Interviewer: The target is a MarR family transcriptional regulator from Actinomycetes: MAEAADRDPAPDPDPESHEGPLTIYLVKQLELAIRSFMDEALRPFRLTTFQYTALTVLQHRGRLSSAQLARRSFVRPQTMHEIVRSLEERGLIERAHAPGNRRIMEARLTREGEDLLAACAPTVQKLEDRLLHGMPDKRRSAFRQGLEDGLASLTGRHHG

The starting minibinder is: MSERELDAALEEINTLLAELVRRIFENGRVPEEEARRKIRRLRELLERVDVPEAFKEAVLRLAEVVGRPGFRYRPGDPDGRVISLFRAMFGPLR

Computed backbone of the complex, before any changes:
Amino acid sequence: MAEAADRDPAPDPDPESHEGPLTIYLVKQLELAIRSFMDEALRPFRLTTFQYTALTVLQHRGRLSSAQLARRSFVRPQTMHEIVRSLEERGLIERAHAPGNRRIMEARLTREGEDLLAACAPTVQKLEDRLLHGMPDKRRSAFRQGLEDGLASLTGRHHG
Amino acid sequence: MSERELDAALEEINTLLAELVRRIFENGRVPEEEARRKIRRLRELLERVDVPEAFKEAVLRLAEVVGRPGFRYRPGDPDGRVISLFRAMFGPLR
């Protein structure tokens, strides 16, 4: 009877739930929740989630043009330009001409930018831990893999 | 503590921090009496607010450095790193 129980008809829909919501909608709601908690947690550090994200991308990638940073952050170029100007004005990043190409300006973290990220890291780690709290290791791996696969599909790297 | 009381405490913390940073970058130091008063108030507020522990630690480090007798800010000074951090948090001086 285990198979019958496994195939038991779904209970009546919860009136407050969307039965079978598209995965896209779930990801959107999760991103909104993460952004809300992140913005609140970063408020004492006077960073928005977008500013924090730009700083972390620079931390991992080193020097990037504003265009490269926008692409890696999935932010429109005009919006990234504004973020870069704000961060530079605050002394969290600095810009210099790319070696061998004076028409390209590349951004990189200052020491203050690295120090601010280090100060934020425990707070952000707490949010990461909260997000994953109810997931056993196997589910955490599958969750990450699913997110990576979906991103690859959307950015032009299709499942083969 | 109510949400309004928490918000007011955070605003006061930010005001005190911005004022300290402004004095340091304009004058190289904070007058001793002003520093003592503002640091005491910051410590009182930090006991009541629900903010990240890393933020509290950074504020307390700033208070330790700024409240040191004879302190004078120098950009390359290791003791000045925490001040540069808070400058970056508040942006350009006014």

Designer: Every structure and outcome here is a computed prediction, not a measurement.

Interviewer: Binder L6 has no stable partner, and S84 rests against target E112. True or false: L6Y+S84R binds about as well as the start?

Designer: False; it is predicted to bind far better and becomes the current lead. Y6 meets target R43, R84 only grazes target E112, and binder L10 settles against target R43 and P44. The added packing may explain the gain, but neither mutation is tested alone.

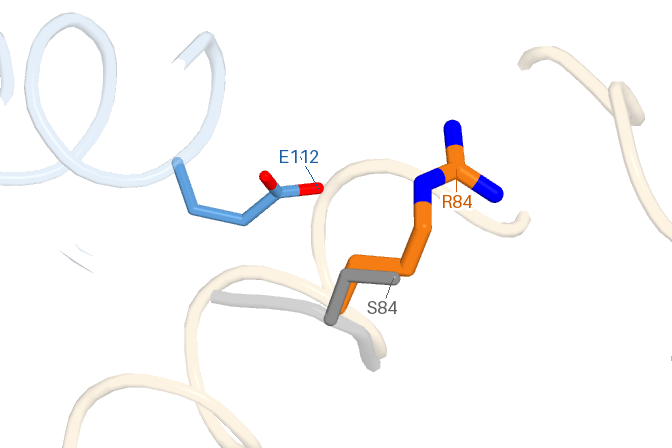
Binder S84R near target E112, with the old side chain gray, the new one orange and target residues blue. Here and below, any dashes link polar atoms that lie close in one sampled model; the description keeps to bonds found in a majority of the models.

Interviewer: Binder R81, in helix 4, forms a salt bridge with target D115, close to the target's like-charged R111. Does R81A improve binding?

Designer: No, predicted binding is far worse, with no reliable bound arrangement. The bridge probably outweighs any repulsion.

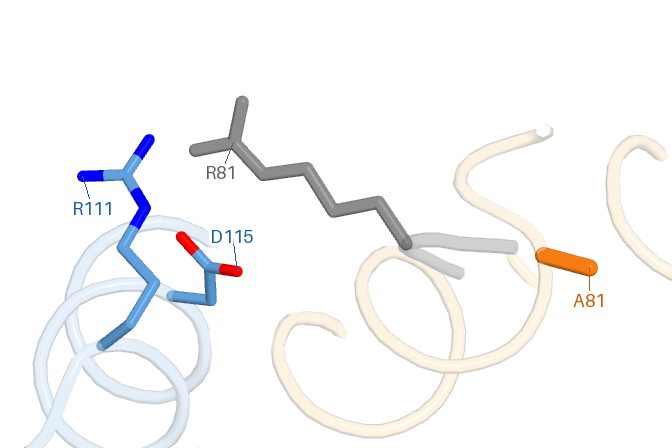
Binder R81A, overlaid on the earlier pose, with target R111 and D115.

Interviewer: Binder A54, in helix 3, touches target P122, while L85 lies against target D115 and L116. Tell me plainly whether A54V+L85Y helps or harms.

Designer: It harms predicted binding greatly, and the binder cannot be placed with confidence. Either larger side chain might crowd the interface.

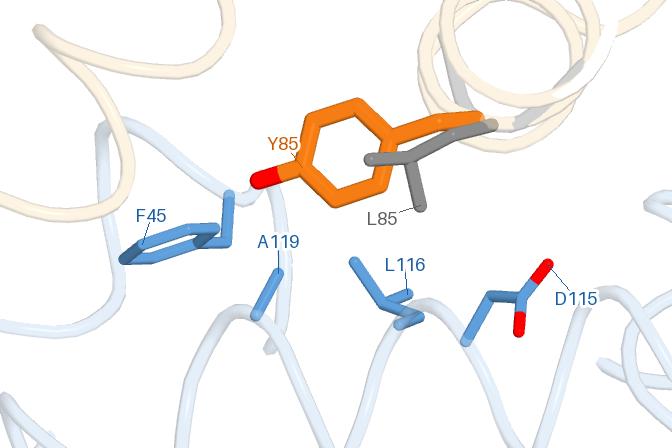
Binder L85Y, overlaid on the earlier pose, with target F45, D115, L116 and A119.

Interviewer: Binder F55 covers target P44 and F45, and R81 pairs with target D115. What is expected from F55I+R81D?

Designer: Probably much weaker binding. I55 keeps both partners, but D81 holds nothing, and a new bridge from binder R87 to target E112 does not compensate. Putting a negative charge near target D115 is a plausible cause, though I55 may contribute.

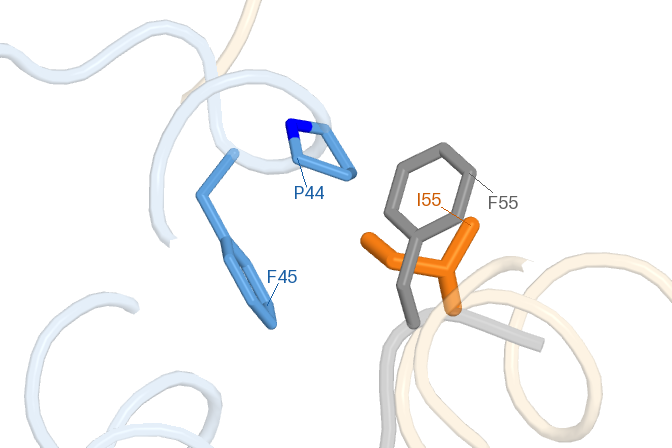
Binder F55I with target P44 and F45.

Interviewer: Binder Y6 leans on target R43, and R84 brushes target E112. True or false: Y6L+R84V roughly matches the current lead?

Designer: False; modelled binding is far worse. L6 and V84 only skim target E40 and D115, respectively, and binder L10 loses target R43 and P44. This suggests that helix 1 packing matters, although position 84 changes too.

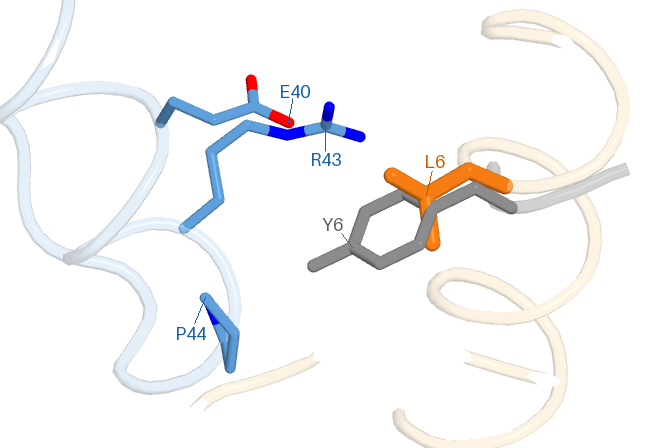
Binder Y6L with target E40, R43 and P44.

Interviewer: Binder Y6 and D7 both engage target R43, D7 through a salt bridge. Does Y6E+D7N improve binding?

Designer: No, it is predicted to be much worse. E6 has no lasting contact, N7 makes a hydrogen bond to target R43, and binder L10 and P52 lose target P44. Removing either the ring or the charge pair could be costly.

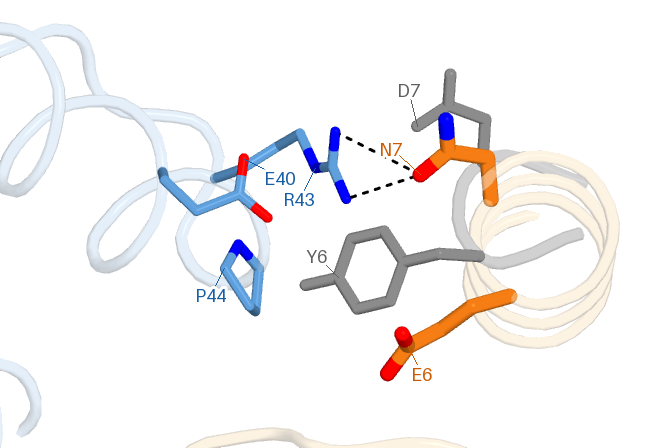
Binder Y6E+D7N with target E40, R43 and P44.

Interviewer: Binder A58, in helix 3, makes no consistent target contact. Does A58L help or harm?

Designer: It helps predicted binding, and this mutant becomes the current lead. Leucine reaches target A119, probably adding nonpolar packing that alanine is too short to supply.

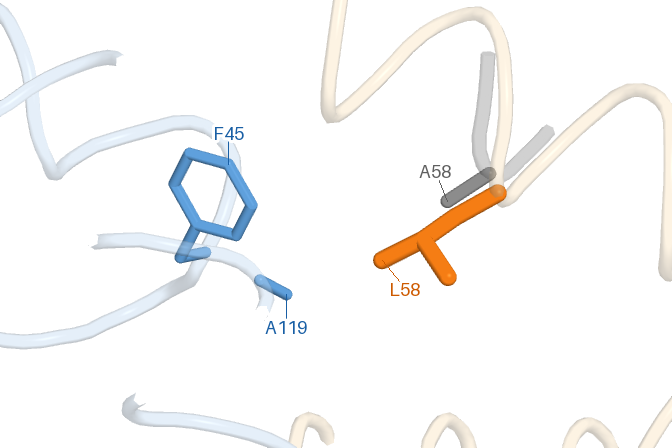
Binder A58L with target F45 and A119.

Interviewer: Binder E3, in helix 1, also lacks a regular partner. What is the expected outcome of E3R?

Designer: Probably unchanged binding, so the current lead stays. R3 bridges to target E40 but approaches the target's positive R43, which loses its contact with binder Y6. These effects may cancel.

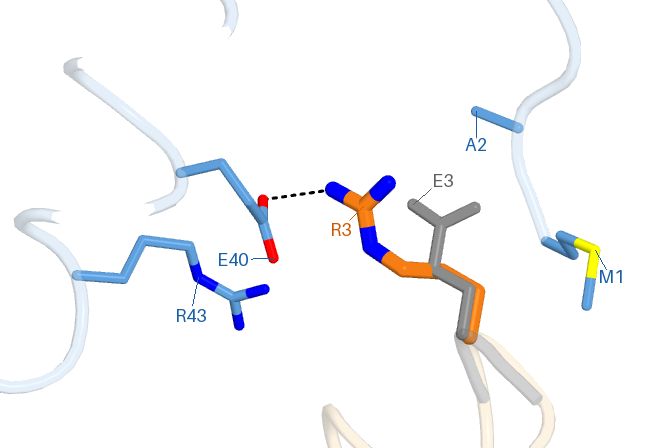
Binder E3R with target E40 and R43.

Interviewer: Binder F55 sits on target P44 and F45. Binder M89 touches target F45 and L116, with backbone hydrogen bonds to target R46 and R90. True or false: F55K+M89K leaves binding about equal?

Designer: False; computed binding is far worse, and no dependable pose emerges. Burying charged lysines against this nonpolar patch is probably expensive.

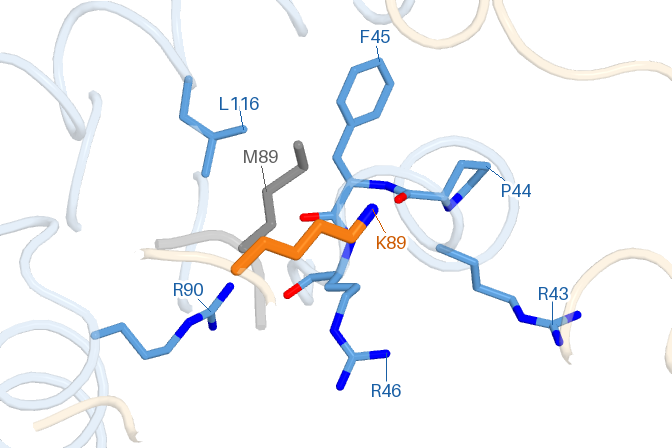
Binder M89K, overlaid on the earlier pose, with target F45, R46, R90 and L116.

Interviewer: Does M89I, replacing that same methionine against target F45 and L116, improve binding?

Designer: No, the prediction is roughly neutral, and M89 stays. I89 contacts target F45, R46 and L116 and keeps the backbone bond to R46. Another nonpolar side chain of similar size apparently serves.

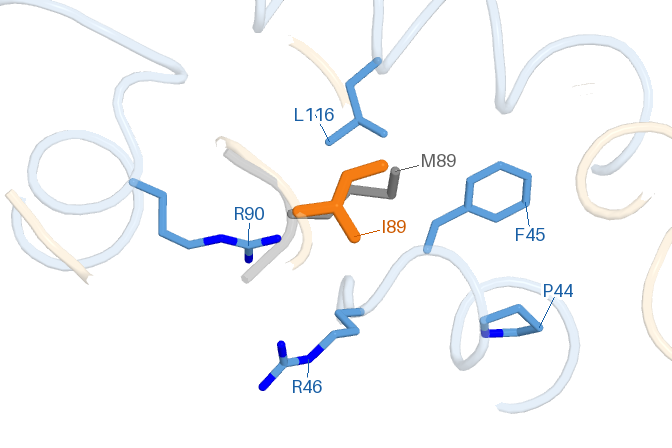
Binder M89I with target F45, R46, R90 and L116.

Interviewer: Binder E57 in helix 3 and I83 in helix 4 have no persistent target contacts. Plainly, does E57A+I83V help or harm?

Designer: Neither, by prediction, so it is not kept. Both positions remain unengaged. The binder's tail gains contacts with target E89 while binder M89 loses its backbone bonds to the target, possibly an even trade.

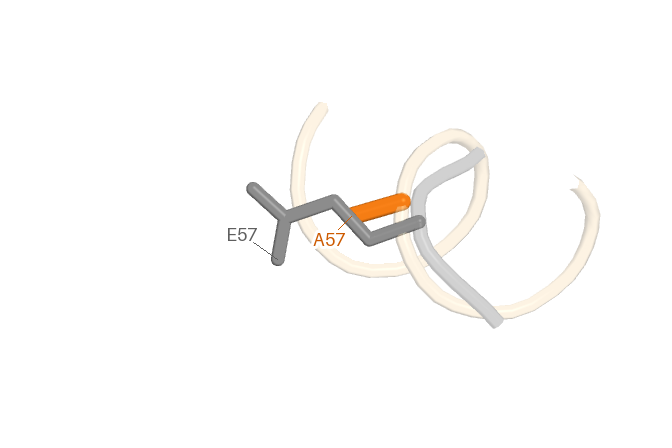
Binder E57A, with no target residue close enough to draw.

Interviewer: Binder N14, in helix 1, grazes target R46, and P92, in the tail loop, touches target E89. What should we expect from N14T+P92D?

Designer: Improved binding is predicted, making this the current lead. D92 forms a salt bridge with target R46, binder L93 settles against that arginine, and T14 still just grazes it. Binder Y6 loses target R43, and binder M89 its bond to target R90. The new charge pair is a likely benefit, but the mutations are not separated.

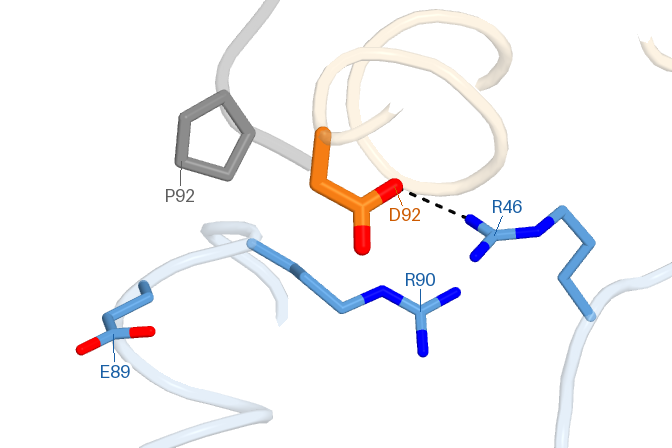
Binder P92D with target R46, E89 and R90.

Interviewer: Binder R84 now bridges to target E112, and L85 lies against target D115 and L116. True or false: R84N+L85H binds about as well as the current lead?

Designer: False; it is predicted to bind much worse. N84 hardly reaches target E112, and H85 keeps target D115 but loses L116. Losing the salt bridge, the nonpolar contact or both could explain it.

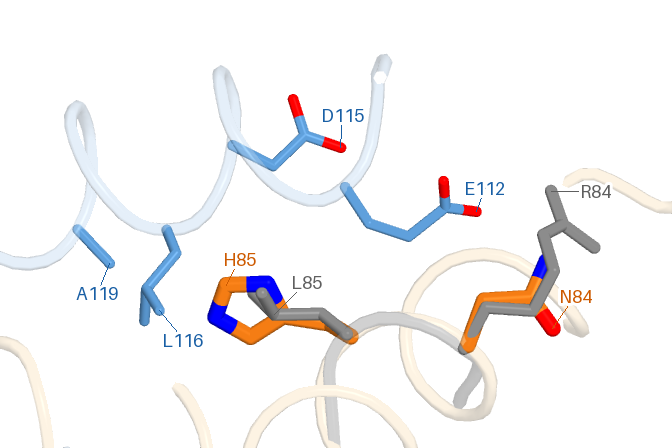
Binder R84N+L85H with target E112, D115, L116 and A119.

Interviewer: Neither binder E3 nor E47, in helix 2, holds on to the target. Does E3R+E47R improve binding?

Designer: No, modelled binding is about the same, and neither is adopted. R3 again pairs with target E40 near target R43, perhaps balancing attraction with repulsion. R47 finds no partner.

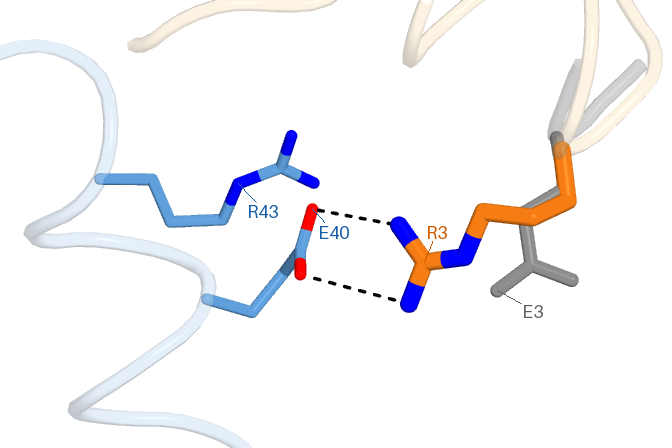
Binder E3R with target E40 and R43.

Interviewer: Binder E3 is still free, and M89 still touches target F45 and L116. Does E3R+M89I help or harm?

Designer: Neither, really, in the prediction, so the current lead stands. R3 bridges to target E40 and I89 preserves the nonpolar packing, consistent with each being neutral alone.

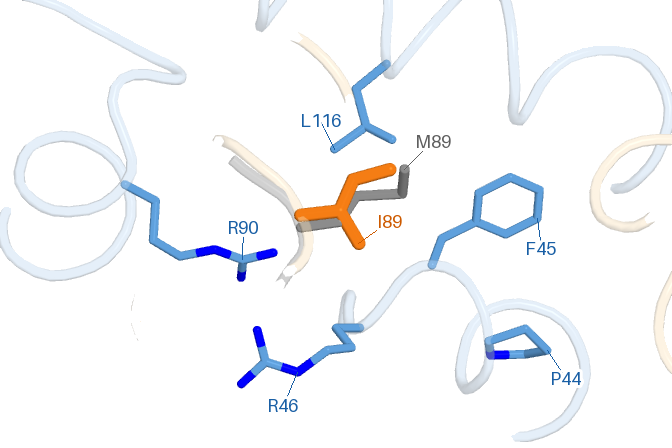
Binder M89I with target P44, F45, R46, R90 and L116.

Interviewer: Binder L58 now only brushes target A119, and L93 rests on target R46. What is the expected outcome of L58I+L93F?

Designer: Probably diminished binding, so both leucines stay. I58 contacts target F45 and A119, but F93 disengages and binder D92 loses its bridge to target R46. The tail's losses may outweigh the added packing.

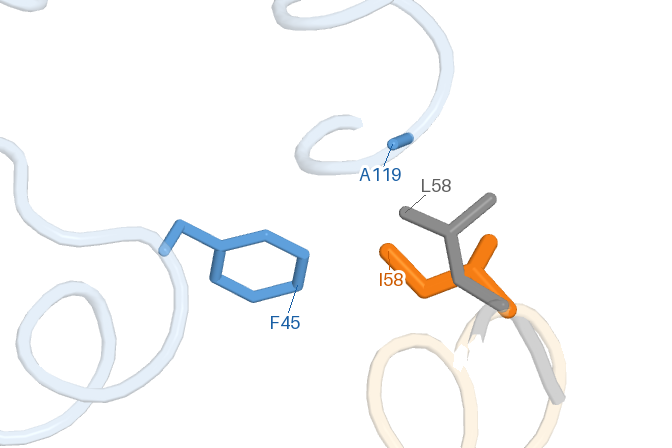
Binder L58I with target F45 and A119.

Interviewer: Binder L10 spans target R43 and P44, with L93 against target R46. True or false: L10I+L93Y and the current lead bind about equally?

Designer: True, as predicted, and the mutant is not carried forward. I10 keeps target R43 but loses P44, while Y93 stays on target R46. Enough packing seems to survive.

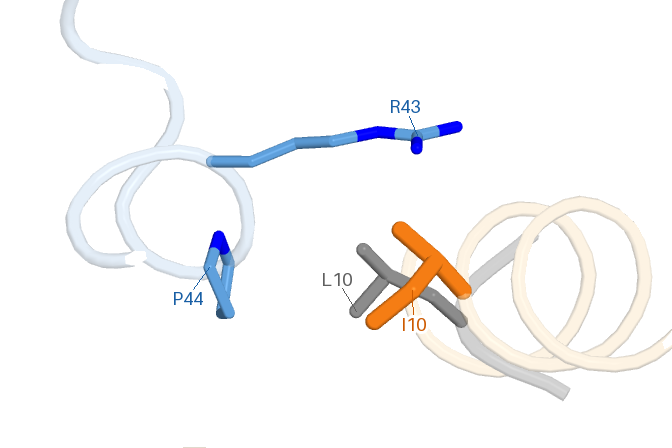
Binder L10I with target R43 and P44.

Interviewer: Binder F55 covers target P44 and F45, and L93 touches target R46. Does F55E+L93D improve binding?

Designer: No, predicted binding is far worse, without a trustworthy pose to inspect. Charge at position 55 probably suits the nonpolar patch poorly, though D93 may share responsibility.

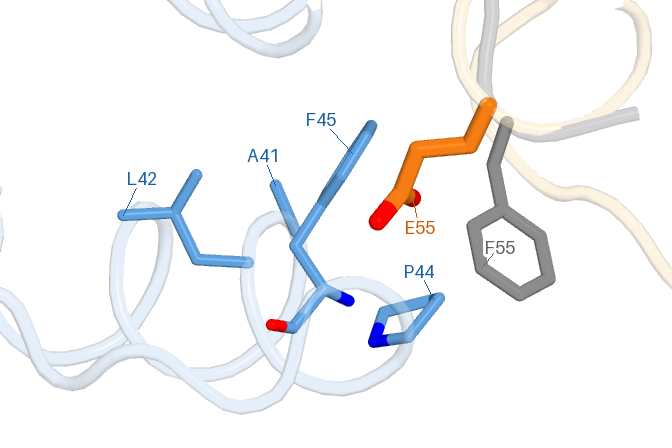
Binder F55E, overlaid on the earlier pose, with target A41, L42, P44 and F45.

Interviewer: Which design comes out best?

Designer: L6Y+N14T+A58L+S84R+P92D, with a confidently modelled interface and far better predicted binding than the start: MSEREYDAALEEITTLLAELVRRIFENGRVPEEEARRKIRRLRELLERVDVPEAFKELVLRLAEVVGRPGFRYRPGDPDGRVIRLFRAMFGDLR

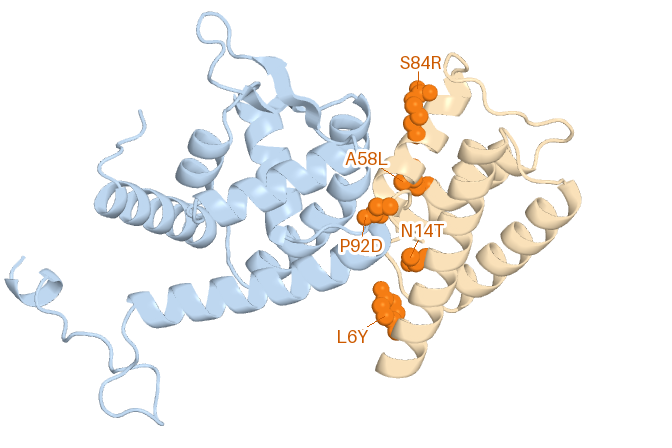
The final complex, with the target pale blue, the binder pale orange and side chains that differ from the start as orange spheres.

Interviewer: What does this target want from a binder?

Designer: The predictions favor a nonpolar center bordered by charge pairs. Binder V51, P52, F55, L85 and M89 cover the patch formed by target P44, F45 and L116. Isoleucine also serves at binder position 89, and leucine beats alanine at 58, although its final contact is light.

Around that center, they favor acidic binder residues at 7 and 92, facing target R43 and R46, and arginines at 81 and 84, facing target D115 and E112. Of these, only binder R81 is tested alone. Binder L10, F90 and L93 add packing against the two target arginines. Binder Y6 arrives with a large predicted gain, but its contact does not persist, so its role is uncertain.

The predictions argue against removing binder R81. Less certainly, because the mutations come in pairs, they disfavor charges at binder positions 55 and 89, tyrosine or histidine at 85, and changes that loosen the hold on target R43 or R46.